The site addressed here on Mediator of RNA polymerase II transcription subunit 31, from Tilletia, poses a problem of mixed chemistry. Its largely helical surface sets aromatic rings and methionines beside charged side chains, so a binder must cover oily groups without stranding charges away from water.

Target sequence: MSAPLPLPLPASSPTPPTPAEREANQTRFSTELEFVSALSSPAYLASLAQRGVLHDARFVRYLHYLAQHWRTPEYARFVRYPAGLTMLGYLLEEDFRGAVGAEGWEEMARNKMVGHWATWRTASSSS

Starting minibinder, 88 residues: MPVKTPEEIFEEIVRLGRGYFSEEQVRRIRAIIEDFLRQQPSYIEASIYMMRIRKVLAEVKREHPGIDLKEIKKALNGLAEYADSRNR

Here is the predicted structure of the unmutated complex.
Amino acid sequence: MSAPLPLPLPASSPTPPTPAEREANQTRFSTELEFVSALSSPAYLASLAQRGVLHDARFVRYLHYLAQHWRTPEYARFVRYPAGLTMLGYLLEEDFRGAVGAEGWEEMARNKMVGHWATWRTASSSS
Amino acid sequence: MPVKTPEEIFEEIVRLGRGYFSEEQVRRIRAIIEDFLRQQPSYIEASIYMMRIRKVLAEVKREHPGIDLKEIKKALNGLAEYADSRNR
Repeated sequence: MSAPLPLPLPASSPTPPTPAEREANQTRFSTELEFVSALSSPAYLASLAQRGVLHDARFVRYLHYLAQHWRTPEYARFVRYPAGLTMLGYLLEEDFRGAVGAEGWEEMARNKMVGHWATWRTASSSS
Repeated sequence: MPVKTPEEIFEEIVRLGRGYFSEEQVRRIRAIIEDFLRQQPSYIEASIYMMRIRKVLAEVKREHPGIDLKEIKKALNGLAEYADSRNR
């Protein structure tokens, strides 16, 4: 998709959104997309664990909110690296949030993602 | 050879933890390994199963502070290696 589609906002008012409301919605969409995309990075996940945010109940609620929207076909199509959506799904599991913070996890995940990326781009592309 | 199977990893963990694990703790580890085998997790997903087992090990460490978990944790890392060998 070369242009962003209108943000899927709840229609809480019969009047069209104001310019300020449209800008805020676009900013929220872009912010959420950047966050979901960043979840494909093992280093970013490890940094979230190091900062302790993965144990914050409000942050966990935010993850569930993102999953409910961004894992639908309407939103997922904007995510260029599906690994971010996959990681988002895993982060809903408390045991995965613990695993991300465990010693050695970032290195393990990075090694697989680098090798897979290189192999996928050179050997098994769909042409 | 070869990557150890989850069954072999389970047997190694139990052997290394002999004298420290309760029967209930062994059953919990076995159930996690059986779920691993059933679900055929990816390399990254294996982290979930490894963490579930680490939680049982944390209980064991609290009950038996003298246990050395280093070799058990090395054996446990084999689950990710197994998943990788299955997922190319």

All structures and binding changes described here are computed, and none has been checked by experiment. Each variant is made from the best design so far, called the parent, and compared with it.

## Variant 1: positions 44, 52 and 88

The p.Ile44Lys + p.Arg52Tyr + p.Arg88Trp variant should bind far less tightly than the parent. On binder helix 3, Ile44 nestles among target Met87, Tyr90, Phe96 and Ala109, and Arg52 forms a salt bridge with target Asp95. The binder's terminal Arg88 has no steady partner. The variant cannot be placed reliably. Burying a charge and losing a salt bridge are both plausible costs, but they cannot be separated.

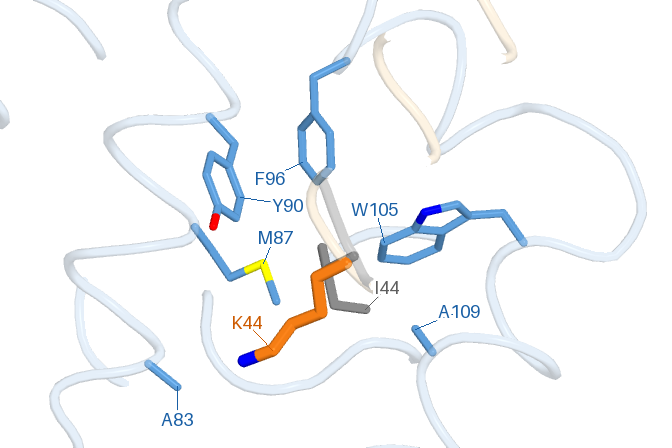
Binder p.Ile44Lys, overlaid on the parent's pose, with the old side chain gray, the new one orange, and target residues including Met87, Tyr90 and Phe96 blue. Dashes in these pictures mark polar contacts in a single prediction; the description keeps to bonds found in a majority of the models.

## Variant 2: position 45

The p.Glu45Tyr edit in helix 3 is predicted to disfavor binding. Binder Glu45 lies against target Tyr90 and hydrogen-bonds to it. With tyrosine, no dependable arrangement emerges, perhaps because a rigid ring fits poorly where a flexible chain lay.

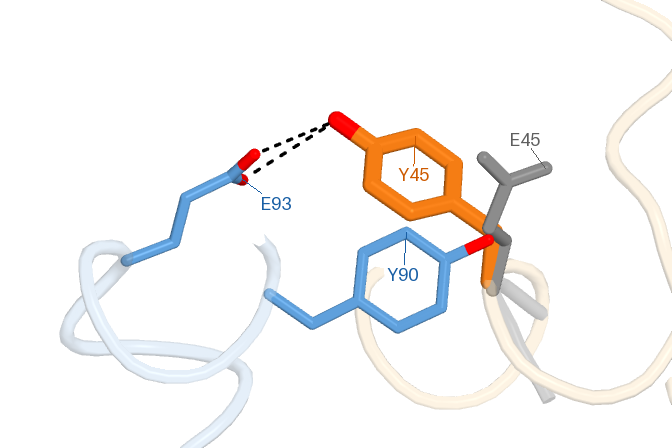
Binder p.Glu45Tyr beside target Tyr90 and Glu93.

## Variant 3: position 47

If you make p.Ser47Arg, predicted binding goes down sharply. Binder Ser47, on helix 3, touches target Phe96 and hydrogen-bonds to target Trp105. The variant's placement is uncertain, but a spot that suits serine probably has no room for a long, charged side chain.

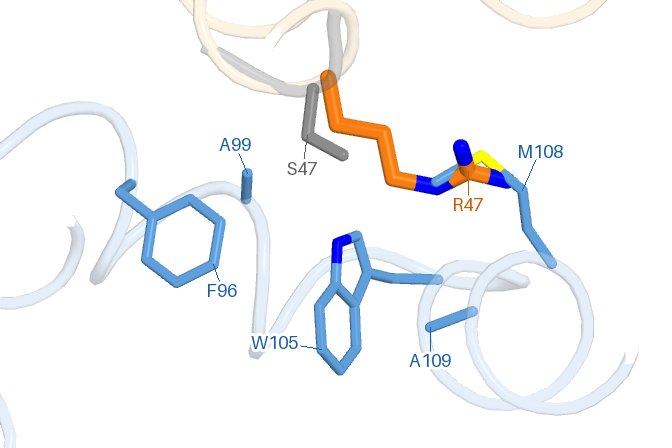
Binder p.Ser47Arg, overlaid on the parent's pose, near target Phe96 and Trp105.

## Variant 4: positions 81 and 84

With p.Glu81Asp + p.Asp84Phe on helix 4, computed binding is up against the parent. The salt bridge to target Lys112 passes from binder position 84 to the previously idle 81, while Phe84 rests against that lysine. Lysine can accept both, offering a charged tip and a hydrocarbon stem.

Elsewhere, binder Ile48 gains target Glu93 and binder Ala80 gains target Met108. Binder Tyr43 lets go of that methionine, and binder Glu45 loses its hydrogen bond. Neither edit can be credited alone, and both carry forward.

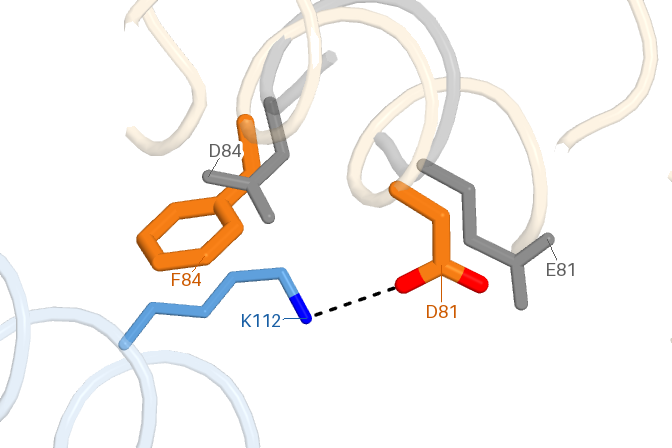
Binder p.Glu81Asp + p.Asp84Phe around target Lys112.

## Variant 5: position 45

The p.Glu45Asp variant should bind far less tightly than the parent. Binder Glu45 still leans on target Tyr90, whereas the aspartate version finds no reliable fit. The charge is unchanged and the chain one carbon shorter, which suggests that reach matters.

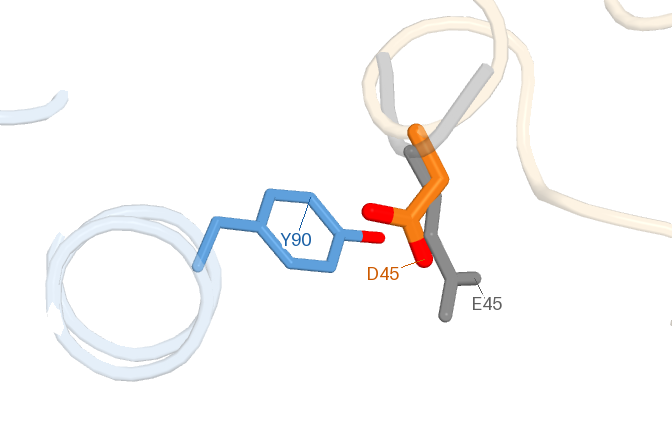
Binder p.Glu45Asp beside target Tyr90.

## Variant 6: position 87

The p.Asn87Arg edit in the binder's tail is predicted to favor binding. Asparagine has no lasting contact, but arginine lies against target His116 and Thr119 and hydrogen-bonds to the latter. Binder Tyr43 also gains a hydrogen bond to that histidine. The longer side chain seems to extend the interface, and it joins the parent.

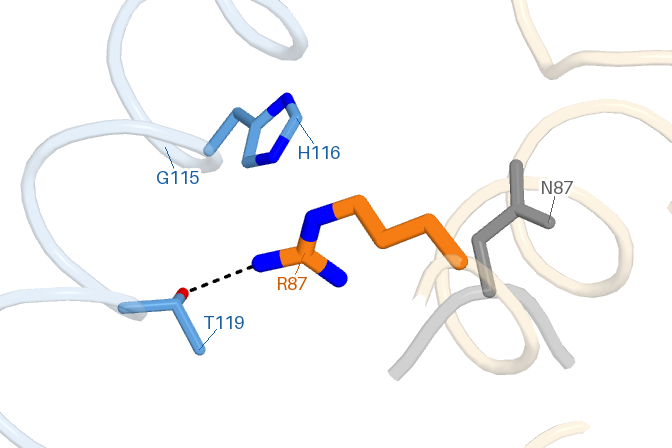
Binder p.Asn87Arg with target Gly115, His116 and Thr119.

## Variant 7: position 81

If you make p.Asp81Glu, modelled binding goes down. Both acids form a salt bridge with target Lys112, so the contacts do not explain the loss. This reversal does show that aspartate is preferred here in the current parent.

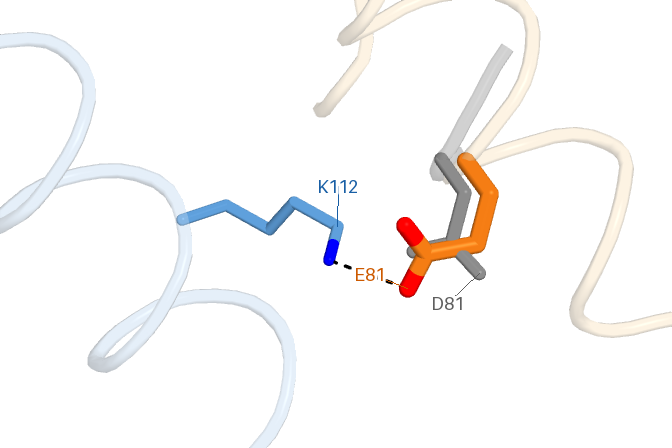
Binder p.Asp81Glu facing target Lys112.

## Variant 8: positions 44, 48 and 80

With p.Ile44Val + p.Ile48Trp + p.Ala80Gly, predicted binding is far down. In the parent, Ile44 sits in its hydrophobic cluster, Ile48 touches target Phe96, and Ala80 meets target Met108 and Lys112. The variant has no trustworthy placement. Valine may leave a gap, tryptophan may crowd its neighbours, and glycine may loosen helix 4.

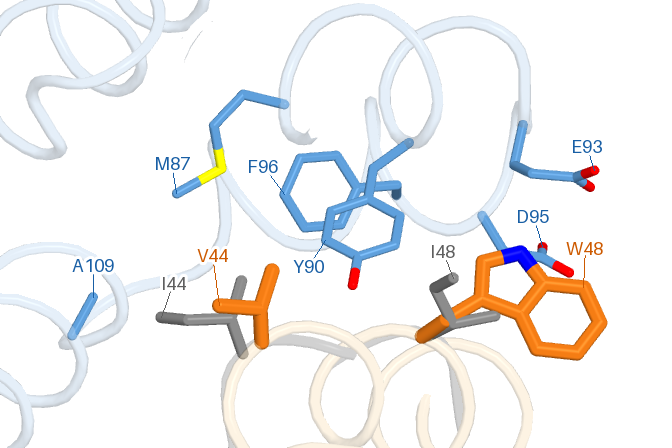
Binder p.Ile44Val + p.Ile48Trp, overlaid on the parent's pose, near target Met87, Tyr90 and Phe96.

## Variant 9: positions 51 and 80

The p.Met51Tyr + p.Ala80Ser variant should bind about as well as the parent. On binder helix 3, Tyr51 covers target Asp95, Gly98 and Ala99, just as methionine does. Binder Ser80 keeps target Met108 but loses Lys112, and binder Arg52 sheds its packing against target Asp95. Neither edit is kept.

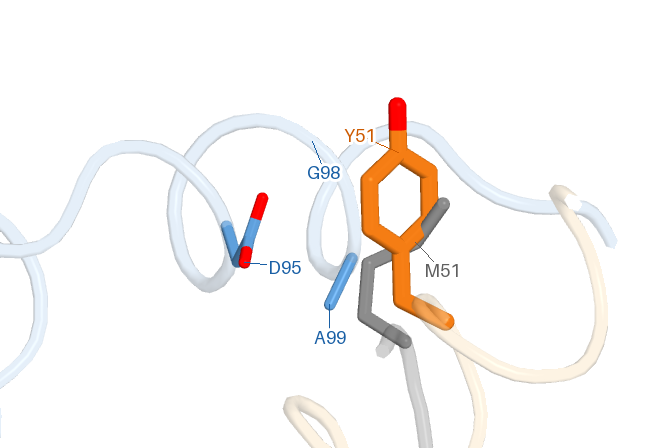
Binder p.Met51Tyr over target Asp95, Gly98 and Ala99.

## Variant 10: positions 43 and 81

Together, p.Tyr43Ile + p.Asp81Asn are predicted to disfavor binding strongly. Tyr43, in a binder loop, touches target Lys112 and Met113 and hydrogen-bonds to His116, while isoleucine meets only target Met108 and Lys112. The binder's uncharged Asn81 gives up the salt bridge.

Binder Phe84 and Arg87 also slip off target His116, although binder Glu45 regains its hydrogen bond. This end of the interface appears to loosen, through either edit or both.

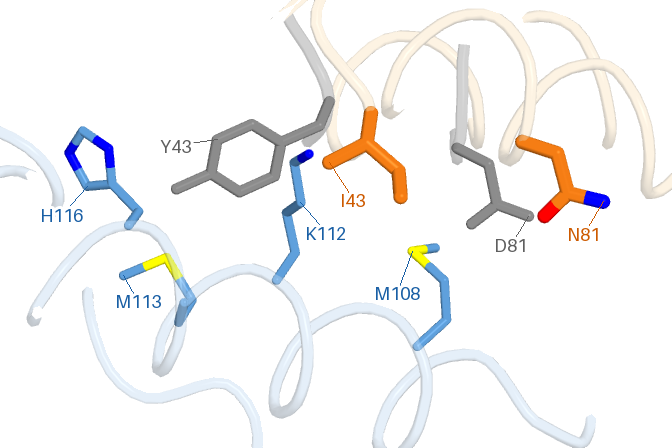
Binder p.Tyr43Ile + p.Asp81Asn with target Met108, Lys112, Met113 and His116.

## Variant 11: positions 77 and 80

If you make p.Asn77Phe + p.Ala80Ser, expected binding goes up. On binder helix 4, Asn77 has no steady partner, whereas Phe77 settles against target Gly104, Trp105 and Met108. Ser80 keeps the alanine's contacts, and binder Arg54 gains target Ala102. Covering more nonpolar surface could explain the gain, though neither edit is tested alone. Both carry forward.

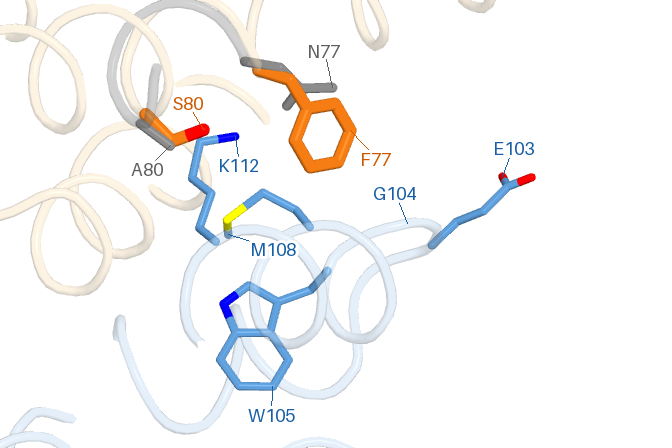
Binder p.Asn77Phe + p.Ala80Ser with target Gly104, Trp105, Met108 and Lys112.

## Variant 12: positions 51 and 71

With p.Met51Tyr + p.Glu71Lys, computed binding is essentially flat. Binder Tyr51 again matches methionine's contacts, while binder Arg52 loses its packing against target Asp95. Position 71 on binder helix 4 makes no steady contact with either charge, which may be why the swap is tolerated. The parent stays.

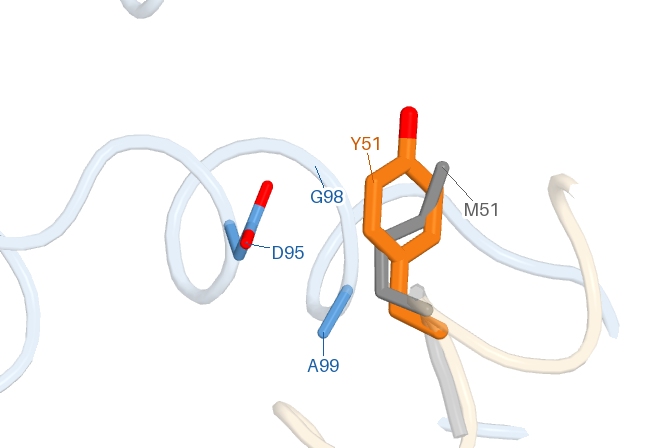
Binder p.Met51Tyr beside target Asp95, Gly98 and Ala99.

## Variant 13: positions 45 and 51

The p.Glu45Gln + p.Met51Tyr variant should bind about as tightly as the parent. Binder Gln45 keeps the contact with target Tyr90, and the tyrosine edit behaves as before. Glutamine has glutamate's length without its charge, supporting the idea that shape matters more here. The parent is unchanged.

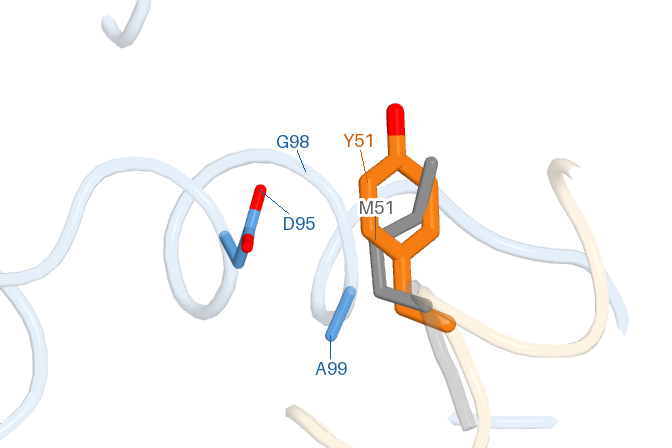
Binder p.Met51Tyr against target Asp95, Gly98 and Ala99.

## Variant 14: positions 45 and 84

The pair p.Glu45His + p.Phe84Tyr is predicted to disfavor binding. Binder His45 still touches target Tyr90. Binder Tyr84 keeps target Lys112, lies against target His116 and adds a hydrogen bond to its backbone. These contacts do not account for the decline, and either edit could be responsible.

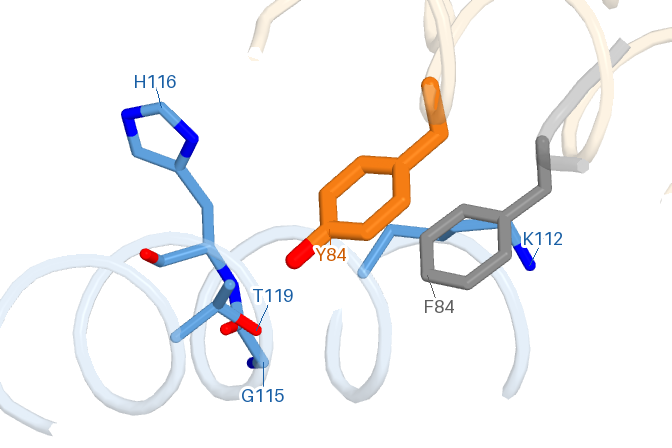
Binder p.Phe84Tyr with target Lys112, Gly115, His116 and Thr119.

## Variant 15: positions 45 and 77

If you make p.Glu45Val + p.Phe77Tyr, predicted binding goes down. Binder Tyr77 keeps the ring's contacts and adds hydrogen bonds to the backbone of target Glu103 and Trp105, but binder Val45 only grazes target Tyr90.

Binder Ser42 loses its hydrogen bond to that tyrosine, and binder Tyr43 trades target His116 for Met108 and Ala109. These shifts may outweigh the new bonds, which must also compete with water.

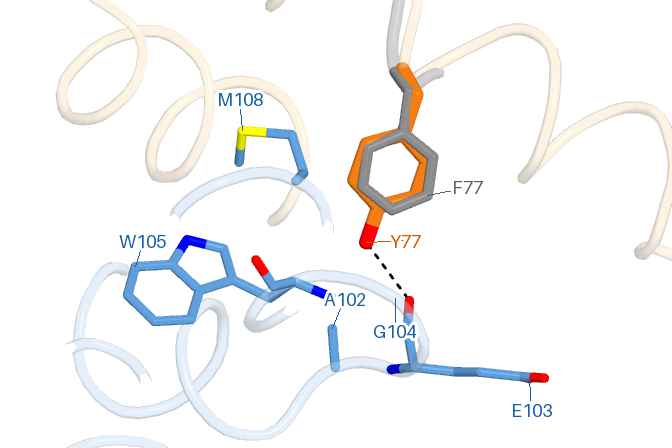
Binder p.Phe77Tyr with target Glu103, Gly104, Trp105 and Met108.

## Variant 16: positions 42, 45 and 51

With p.Ser42Asp + p.Glu45Gln + p.Met51Tyr, modelled binding is up against the parent. In the binder loop, Asp42 keeps serine's hydrogen bond to target Tyr90 and also presses against that residue. Binder Gln45 and Tyr51 retain their predecessors' contacts.

Those two edits together are neutral in variant 13, which points to Asp42 as the source of the gain in this setting. Its carboxylate may be a better acceptor for the tyrosine hydroxyl. All three edits are kept.

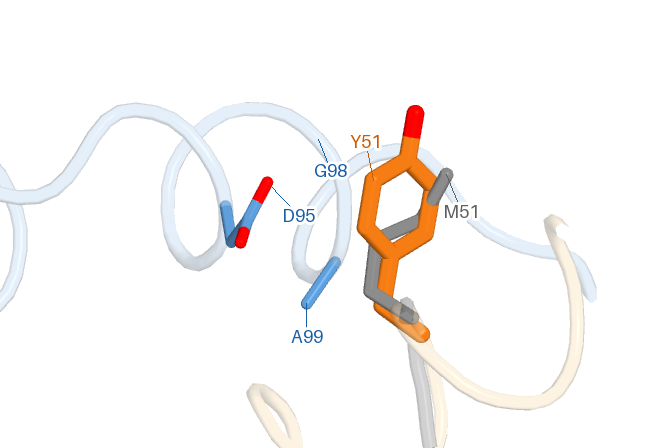
Binder p.Met51Tyr near target Asp95, Gly98 and Ala99.

## What the predictions favor

Variant 16 is the best design overall, with a confidently modelled interface and far better predicted binding than the start. It carries p.Ser42Asp + p.Glu45Gln + p.Met51Tyr + p.Asn77Phe + p.Ala80Ser + p.Glu81Asp + p.Asp84Phe + p.Asn87Arg.

Final sequence: MPVKTPEEIFEEIVRLGRGYFSEEQVRRIRAIIEDFLRQQPDYIQASIYMYRIRKVLAEVKREHPGIDLKEIKKALFGLSDYAFSRRR

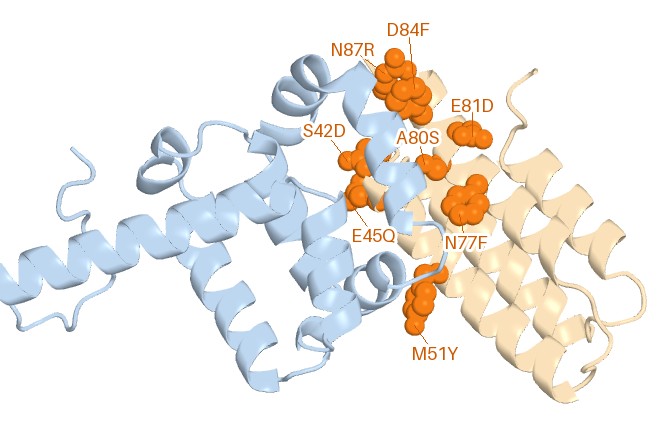
The final complex, with the target pale blue, the binder pale orange, and side chains that differ from the start as orange spheres.

The predictions favor keeping a nonpolar centre, with binder Ile44 and Ile48 over target Phe96 and a small Ser47 bonded to target Trp105. Target Tyr90 is best served by aspartate at binder position 42 and glutamate or glutamine at 45. Binder Arg52 and Lys55 pair with target Asp95, and binder position 51 accepts methionine or tyrosine.

Along binder helix 4, the favored set is phenylalanine at 77 and 84, a small residue at 80, and aspartate at 81 facing target Lys112. Binder Tyr43 and Arg87 carry the interface out to target His116.

The predictions argue against arginine at binder position 47, aspartate or tyrosine at 45, and glutamate at 81. Charging or resizing the central isoleucines, replacing Tyr43, and adding hydroxyls to the two phenylalanines are also suspect, though each is seen only alongside other edits.